Client: The target is a response regulatory domain-containing protein from Actinomycetes: MTNVLVLGRERHLVDASIAIITENGFQAIGVTRDEEAFALLDTGQFAAVLVGSGVEFASRPPVKRHAAPHGTVVLEARRVPMQTVQEHVRDEIVPQLRQL

The starting nanobody is: QVQLVETGGGLVQPGGSLRLSCTASGFSLSNYSTNWVRQAPGKGLEWLSGILGPINITYYADSVKGRFTISRDNAKNTLYLQMNSLQPDDTAVYFCAKNKGRSFRFGPVDSDDYYWGQGTQVTVSS

Backbone model:
């Protein structure tokens, strides 16, 4: 089972993303704090980390540093006009997860 | 409705061991993160350990790492905390806590992030 970490700032959006990812056959867990994401990435148990669009620029290099030693793919959600978070995850993120 | 019921607390001498149990209903432990948190007399909530559902990763606070072991039995929907080498500083009410949603948190505890059991008292004293 492919494990996905979701890092975002709004718990309801993180939970919504996880619901879509789970419905599509993956296992996912979410965190809202950088130190939580770093600790989990360091376990090496995730194939991918989805970084929400609300995550600050300064947080992104450390996420990549913690993911790299384990081959964890960093997927960066982006704000798309006229698209909900759920639509973005379903239409743009899940297809990338399937290619892993 | 989410319910968490802790059992297994009691009086134990320093150096002793206890195993706490938490029976969950209203959700499956295999799908959600669940945790042990304690509150010592006159102190705030201290997060101790968690199991990350649906992913079976365990994590521990430094204060208990090596002495405490979290585990779960998904068939019985029960979370456990094995506590060894207990000392008077471990005296507290111990709570089982379910994360709301699928997000996980450790470190500083915000009580609004969890559904809580009633707690079970552990007293370590000669």
């Amino acid at each position: 089972m492919t494990n996905v970490l979701v890092l975002g700032r709004e718990r309801h959006l993180v939970d919504a993303s996880i619901a879509i990812i789970t419905e599509n056959g993956f296992q996912a867990i979410g965190v809202t704090r950088d130190e939580e994401a770093f600790a989990l990435l360091d376990t090496g148990q995730f194939a991918a980390v989805l970084v929400g669009s609300g995550v600050e620029f300064a947080s992104r290099p450390p996420v990549k540093r913690h993911a790299a030693p384990h081959g964890t793919v960093v997927l960066e959600a982006r704000r798309v006009p006229m698209q909900t978070v759920q639509e973005h995850v379903r239409d743009e993120i899940v297809p990338q997860l399937r290619q892993l | 409705q989410v319910q968490l019921v802790e059992t297994g607390g009691g009086l134990v001498q320093p150096g002793g061991s206890l195993r706490l149990s938490c029976t969950a209903s209203g959700f499956s432990l295999s799908n959600y993160s669940t945790n042990w948190v304690r509150q010592a007399p006159g102190k705030g909530l201290e997060w101790l350990s968690g199991i990350l559902g649906p992913i079976n990763i365990t994590y521990y606070a430094d204060s208990v790492k090596g002495r405490f072991t979290i585990s779960r039995d998904n068939a019985k929907n029960t979370l456990y905390l094995q506590m060894n080498s207990l000392q008077p500083d471990d005296t507290a009410v111990y709570f089982c806590a379910k994360n709301k949603g699928r997000s996980f948190r450790f470190g500083p505890v915000d009580s609004d992030d969890y559904y809580w059991g009633q707690g079970t008292q552990v007293t370590v004293s000669s």

None of these binders has been made or tested; all structures and binding effects are predictions.

What does p.Leu52Ala do in the binder's CDR2?

Consultant: Leu52 rests against target Ile29 and Leu40. With alanine, the nanobody is predicted to bind more tightly, so this becomes the baseline. Ala52 only grazes those residues, while binder Phe104 gains contact with target Leu40 and binder Ser103 eases off target Gly30. The smaller side chain may give Phe104 room to settle.

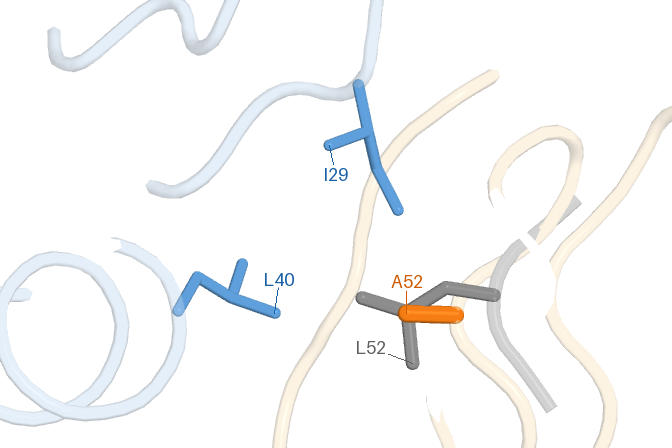
The p.Leu52Ala change, with the old side chain gray, the new one orange, and target Ile29 and Leu40 blue. Here and below, any dashes link polar atoms that lie close in one sampled model; the text counts only contacts that most of the models share.

Client: What about p.Phe104Leu, in CDR3?

Consultant: Phe104 lies against target Ile29 and Leu40, and its backbone hydrogen-bonds to that of target Gly30. Computed binding goes down sharply. No reliable bound arrangement emerges, but leucine is plausibly too small to replace the ring on this hydrophobic patch.

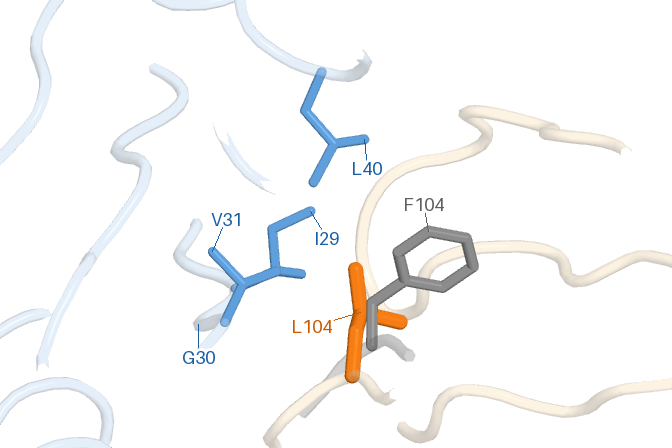
The p.Phe104Leu change beside target Ile29, Gly30, Val31 and Leu40.

Client: And p.Pro54Leu, p.Ile55Gln and p.Phe104Gln together?

Consultant: Pro54 brushes target Gln27 and Ala28, Ile55 contacts target Asn3, Ile29 and Phe46, and Phe104 covers target Ile29 and Leu40. This variant is predicted to bind far more weakly, and its placement is uncertain. Making two hydrophobic contact residues polar is a likely cause, though no single change can be blamed.

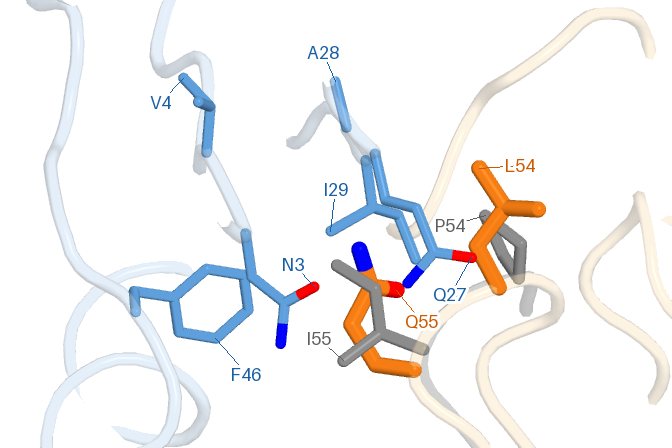
The p.Ile55Gln and p.Pro54Leu changes, overlaid on the baseline pose, near target Asn3, Gln27, Ile29 and Phe46.

Client: How does p.Asp113Arg fare?

Consultant: Asp113, in CDR3, forms a salt bridge with target Arg11. Reversing its charge is expected to reduce affinity greatly. There is no dependable model of the complex, but the change presumably turns attraction to Arg11 into repulsion.

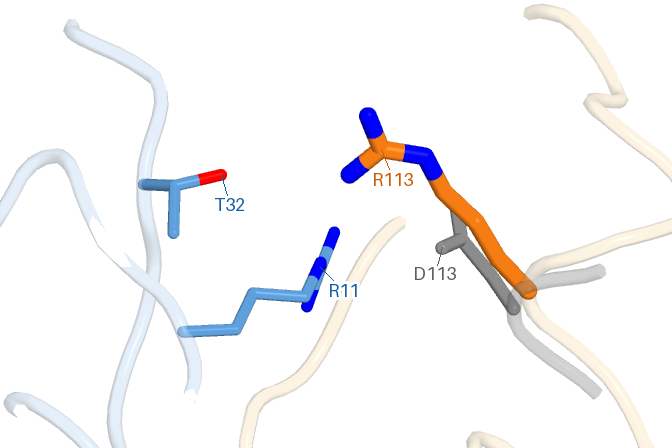
The p.Asp113Arg change with target Arg11 and Thr32.

Client: What happens with p.Ile55Asn?

Consultant: Ile55, in CDR2, sits against target Asn3, Ile29 and Phe46. The modelled interaction gets much weaker, leaving the binder's position unresolved. Asparagine is similar in size but polar, which suggests that this largely hydrophobic spot needs a nonpolar partner.

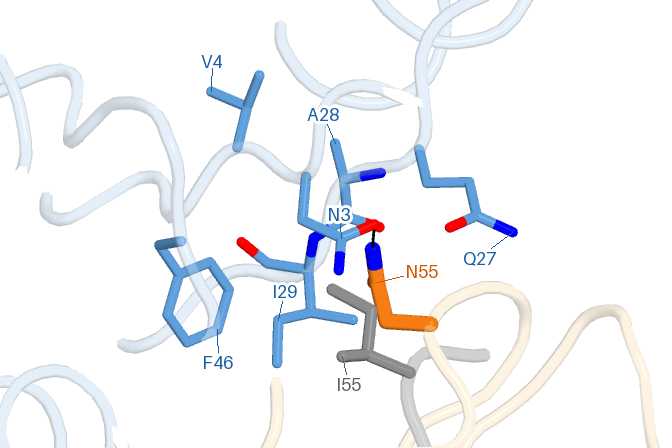
The p.Ile55Asn change near target Asn3, Ile29 and Phe46.

Client: What does p.Phe104Met do?

Consultant: It replaces the ring lying on target Ile29 and Leu40. That is predicted to diminish binding severely, with no trustworthy structure to inspect. Methionine is hydrophobic but flexible, so the flat, rigid shape of phenylalanine probably matters too.

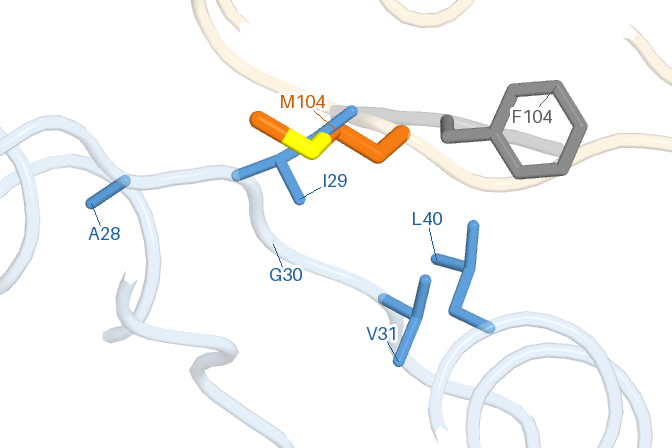
The p.Phe104Met change, overlaid on the baseline pose, with target Ile29, Gly30 and Leu40.

Client: And p.Ala52Trp?

Consultant: Ala52 makes only glancing contact with target Ile29 and Leu40. Computed binding goes down steeply. Trp52 reaches Ile29, but binder Ile55 loses its own contact there, and binder Arg102 loses a backbone hydrogen bond to target Asp15. The bulky ring seems to displace other parts of the interface.

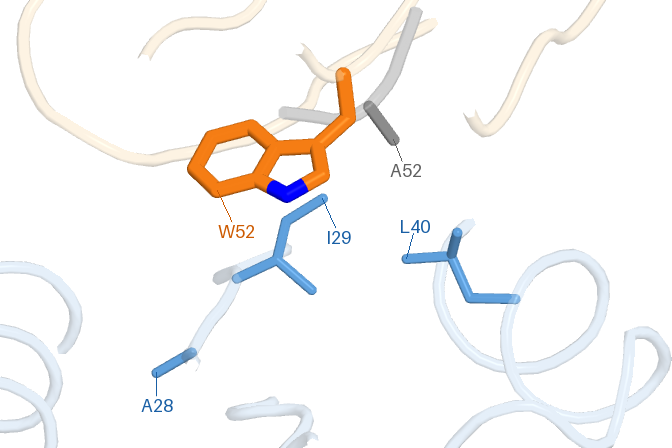
The p.Ala52Trp change beside target Ala28, Ile29 and Leu40.

Client: What comes of combining p.Arg102Tyr, p.Ser103Gln and p.Tyr114Phe in CDR3?

Consultant: Arg102 touches target Ile18 and makes backbone hydrogen bonds to target Asp15 and Gly30. Ser103 skims target Arg11, Asp15, Ile29 and Gly30, while Tyr114 has no lasting contact. The combination is predicted to boost binding, and all three changes join the baseline.

Tyr102 keeps the old contacts and also leans on Asp15. Gln103 lies along Arg11 and hydrogen-bonds to Asp15, and binder Pro54 settles against target Gln27. Fuller coverage of the target helix bearing Arg11 and Asp15 may explain the gain, though the individual contributions cannot be separated.

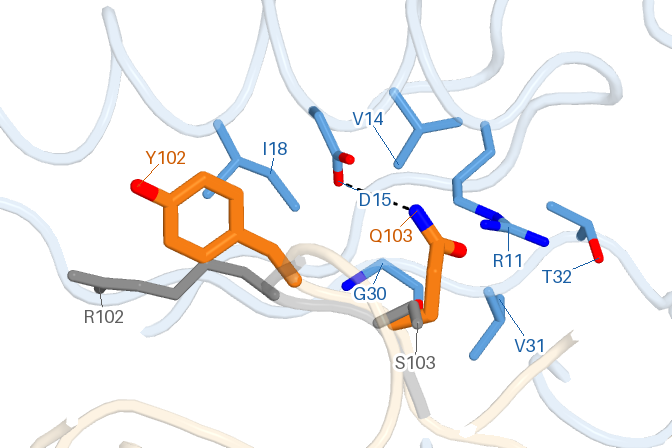
The p.Arg102Tyr and p.Ser103Gln changes with target Arg11, Asp15, Ile18 and Gly30.

Client: How about p.Ile55Thr, p.Gln103Tyr and p.Pro108Glu?

Consultant: Ile55 contacts target Asn3, Ala28, Ile29 and Phe46, Gln103 engages target Arg11 and Asp15, and Pro108 grazes target Arg33. The variant is predicted to bind much more weakly and cannot be placed reliably. A smaller, more polar residue at 55 would echo the asparagine result, but any of the three could contribute.

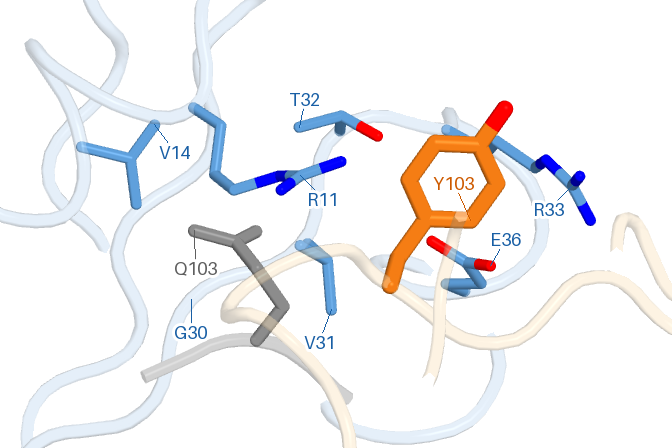
The p.Gln103Tyr change, overlaid on the baseline pose, near target Arg11, Val14, Gly30 and Thr32.

Client: What is the effect of p.Tyr102Gly?

Consultant: Tyr102 rests on target Asp15 and Ile18, with backbone hydrogen bonds to Asp15 and target Gly30. The modelled interaction gets far weaker. Glycine keeps both bonds but loses the packing, so the side chain appears to matter in its own right. Glycine may also loosen the loop.

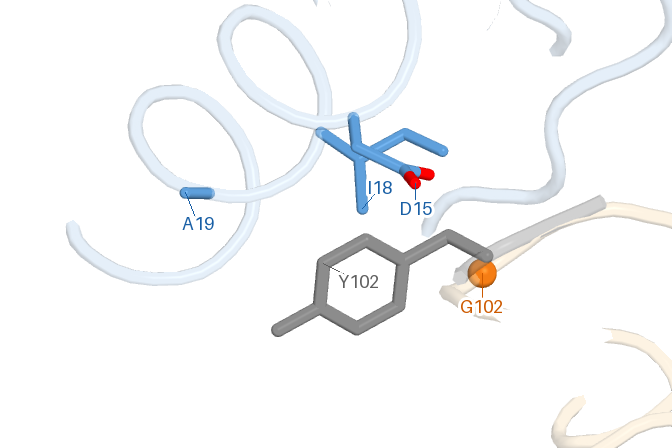
The p.Tyr102Gly change beside target Asp15, Ile18 and Ala19.

Client: And p.Phe104Tyr?

Consultant: This adds a hydroxyl to the ring touching target Ile29 and Leu40. It is expected to reduce affinity substantially. Tyr104 retains the backbone bond to target Gly30 but loses both hydrophobic contacts, and binder Phe106 loses interactions with target Glu35 and Glu36. The patch probably cannot accommodate a polar tip.

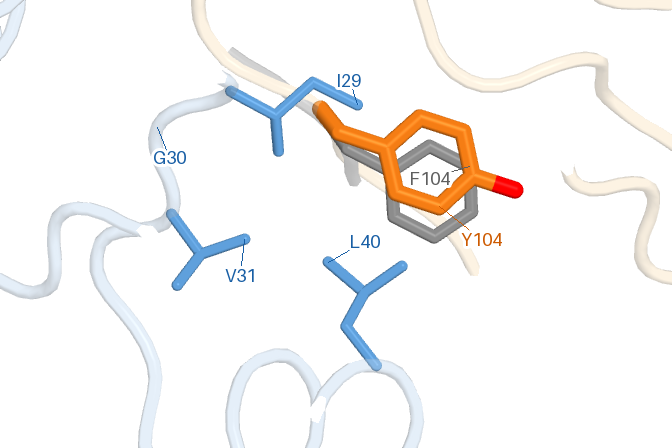
The p.Phe104Tyr change with target Ile29, Gly30, Val31 and Leu40.

Client: What about p.Ile57Gln, in CDR2?

Consultant: Ile57 nestles among target Leu40, Thr43, Gln45 and Phe46. Computed binding goes down by a wide margin. Gln57 still touches Thr43 and hydrogen-bonds to Gln45, but leaves Leu40 and Phe46, while binder Ile55 slips off target Ala28 and Ile29. The new bond apparently cannot repay the lost hydrophobic contact.

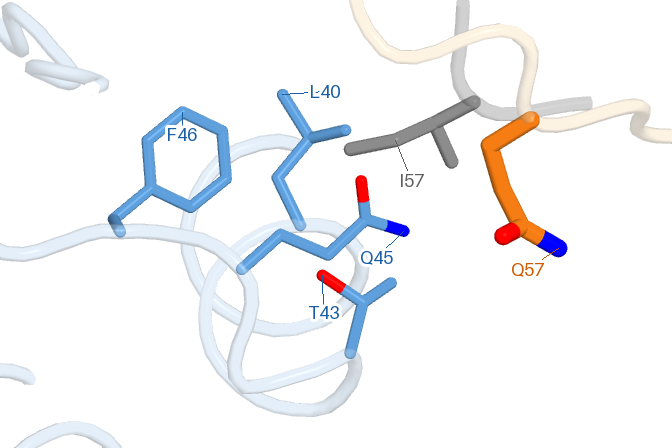
The p.Ile57Gln change among target Leu40, Thr43, Gln45 and Phe46.

Client: How does p.Arg105Val turn out?

Consultant: Arg105, in CDR3, hydrogen-bonds to target Thr32, forms a salt bridge with target Glu36 and lies against the like-charged target Arg33. Valine is predicted to diminish binding greatly. It scarcely reaches Arg33 and Glu36. Binder Gln103 gains contacts, but binder Phe104 loses target Ile29, and binder Phe106 loses its backbone bond to Glu36. Valine branches close to the backbone and may distort the loop.

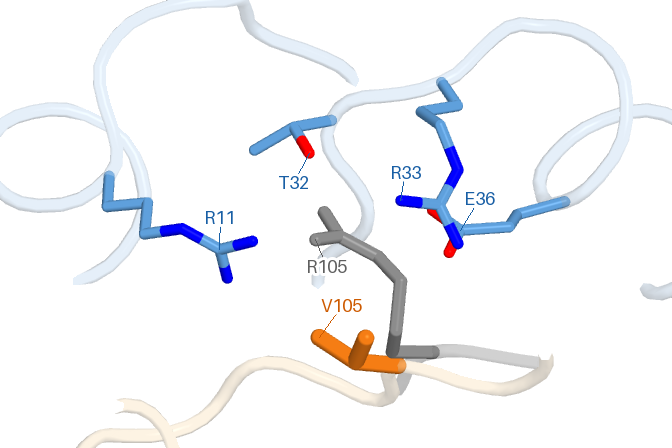
The p.Arg105Val change near target Arg11, Thr32, Arg33 and Glu36.

Client: What does p.Ala52Tyr do?

Consultant: Ala52 sits just within reach of target Ile29 and Leu40. With tyrosine, the nanobody is predicted to bind far more weakly. Tyr52 presses on Ile29 and CDR3 gains some contacts, while binder Ile55 loses target Ala28. Those contacts do not explain the drop, though crowding would fit the leucine and tryptophan results.

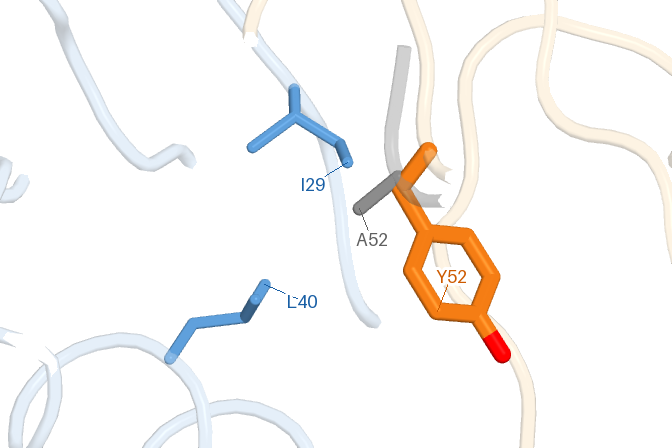
The p.Ala52Tyr change beside target Ile29 and Leu40.

Client: And p.Ile55Leu with p.Tyr102Asn and p.Gln103Asn?

Consultant: Ile55 contacts target Asn3, Ala28, Ile29 and Phe46, while Tyr102 and Gln103 together cover target Arg11, Asp15 and Ile18. The modelled interaction gets much weaker. Leu55 loses Ala28, and Asn102 loses its packing and backbone bond with Asp15. Asn103 still bonds to Asp15 but trades Arg11 for target Gly30. Shorter side chains may cover the helix poorly, although no change is isolated here.

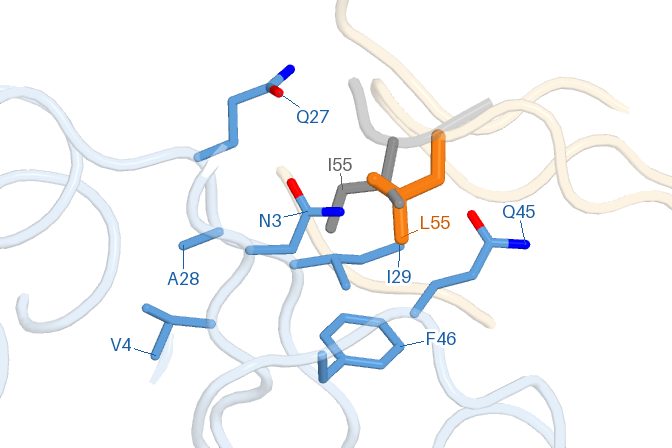
The p.Ile55Leu change near target Asn3, Ala28, Ile29 and Phe46.

Client: What does p.Phe104Leu do on the present baseline?

Consultant: Phe104 still lies on target Ile29 and Leu40. Computed binding again goes down sharply. Leu104 keeps Leu40 and the backbone bond to target Gly30 but misses Ile29, supporting the idea that the ring spans this patch better.

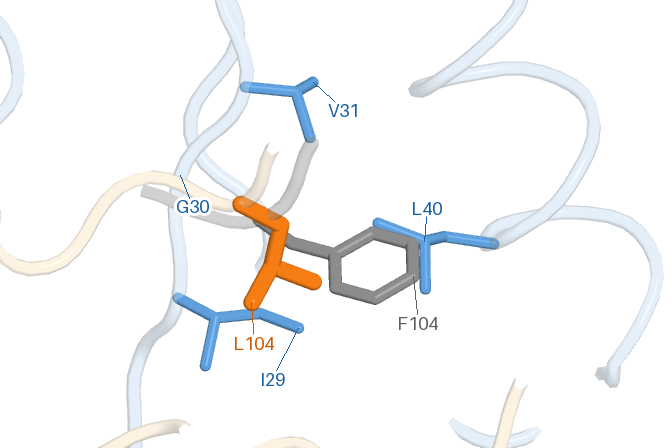
The p.Phe104Leu change with target Ile29, Gly30, Val31 and Leu40.

Client: How about p.Phe106Asn?

Consultant: Phe106, in CDR3, covers Glu35, Glu36 and Ala39 on a target helix, with backbone hydrogen bonds to target Arg33 and Glu36. The change is expected to reduce affinity severely. Asn106 keeps only a contact with Glu36. A small polar group probably cannot replace the ring's broad surface.

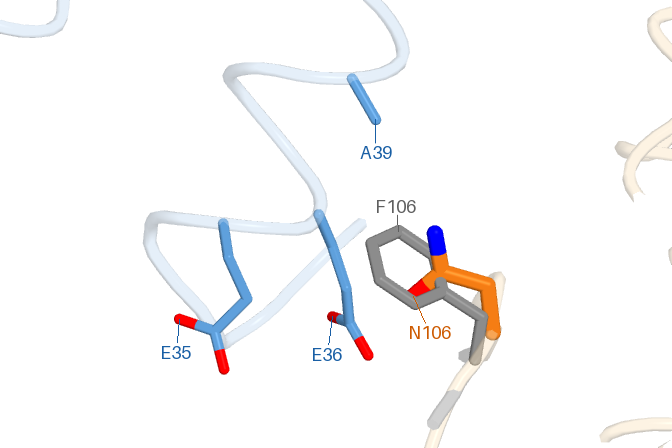
The p.Phe106Asn change beside target Glu35, Glu36 and Ala39.

Client: What happens with p.Gly101Lys?

Consultant: Gly101, in CDR3, lightly touches target Asp15. Lysine is predicted to diminish binding greatly. It lies against Asp15 without forming a salt bridge, while binder Tyr102 loses its backbone bond to target Gly30 and binder Phe104 loses target Ile29. The loop may need glycine's small size or flexibility here.

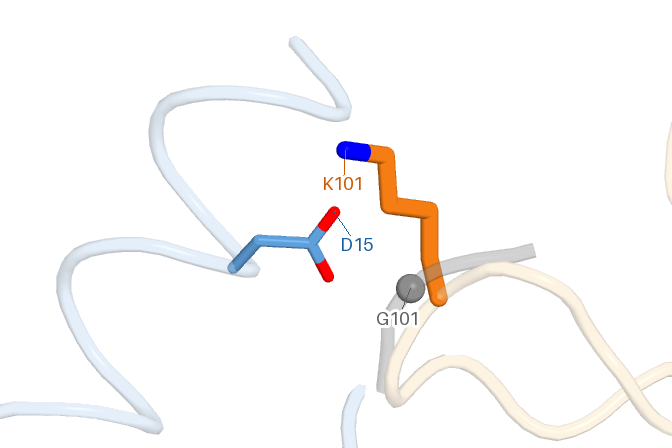
The p.Gly101Lys change next to target Asp15.

Client: And p.Arg105Ser?

Consultant: Arg105 bonds to target Thr32 and Glu36 while lying close to the positive target Arg33. With serine, computed binding goes up, and the change enters the baseline. Ser105 only brushes Glu36, but binder Tyr59 gains a hydrogen bond to the backbone of target Ala39, and binder Tyr102 reaches target Ala19. Relief of charge repulsion may help, yet valine removes that charge too. Serine perhaps differs by leaving the neighbouring phenylalanines well placed.

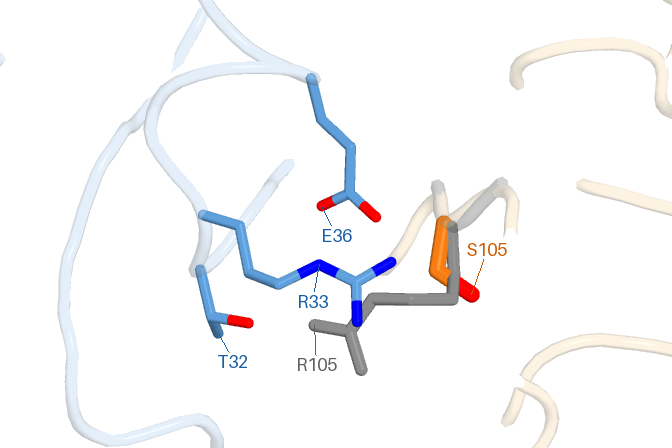
The p.Arg105Ser change near target Thr32, Arg33 and Glu36.

Client: Which design comes out best overall?

Consultant: The one carrying p.Leu52Ala, p.Arg102Tyr, p.Ser103Gln, p.Arg105Ser and p.Tyr114Phe. It is predicted to bind far more tightly than the starting nanobody, and its interface is modelled with confidence.

Its sequence is: QVQLVETGGGLVQPGGSLRLSCTASGFSLSNYSTNWVRQAPGKGLEWLSGIAGPINITYYADSVKGRFTISRDNAKNTLYLQMNSLQPDDTAVYFCAKNKGYQFSFGPVDSDDFYWGQGTQVTVSS

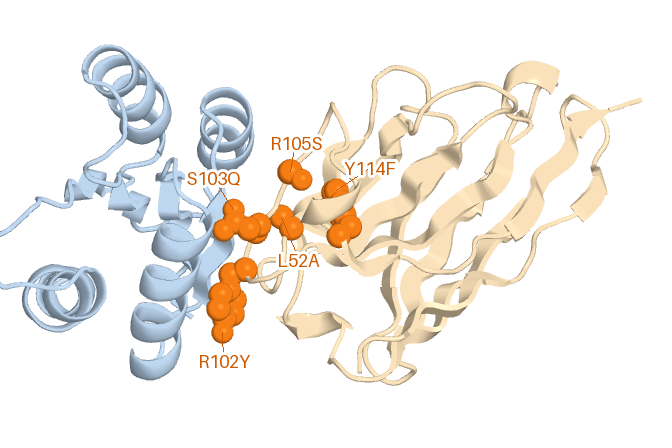
The final complex, with the target pale blue, the binder pale orange, and side chains that differ from the start as orange spheres.

Client: What does this target want from a binder?

Consultant: The predictions favor closely fitted hydrophobic side chains around target Ile29, Leu40 and Phe46, supplied by binder Ile55, Ile57 and Phe104. Position 104 is especially selective, with leucine, methionine and tyrosine all falling well short. Binder Phe106 and Tyr59 extend the interface along the target helix around Ala39.

The backbones of binder residues 102 and 104 pair with Gly30 on a target strand. Beside them, the models favor binder Tyr102 and Gln103 over the target helix bearing Arg11, Asp15 and Ile18, and a negative charge at binder 113 opposite Arg11.

They also favor small residues next to these anchors: binder Ala52, Gly101 and Ser105. They argue against polar replacements at 55, 57, 104 and 106, large rings at 52, lysine at 101, glycine at 102, valine at 105 and charge reversal at 113. An added contact appears to be worth little if it unsettles the anchors around it.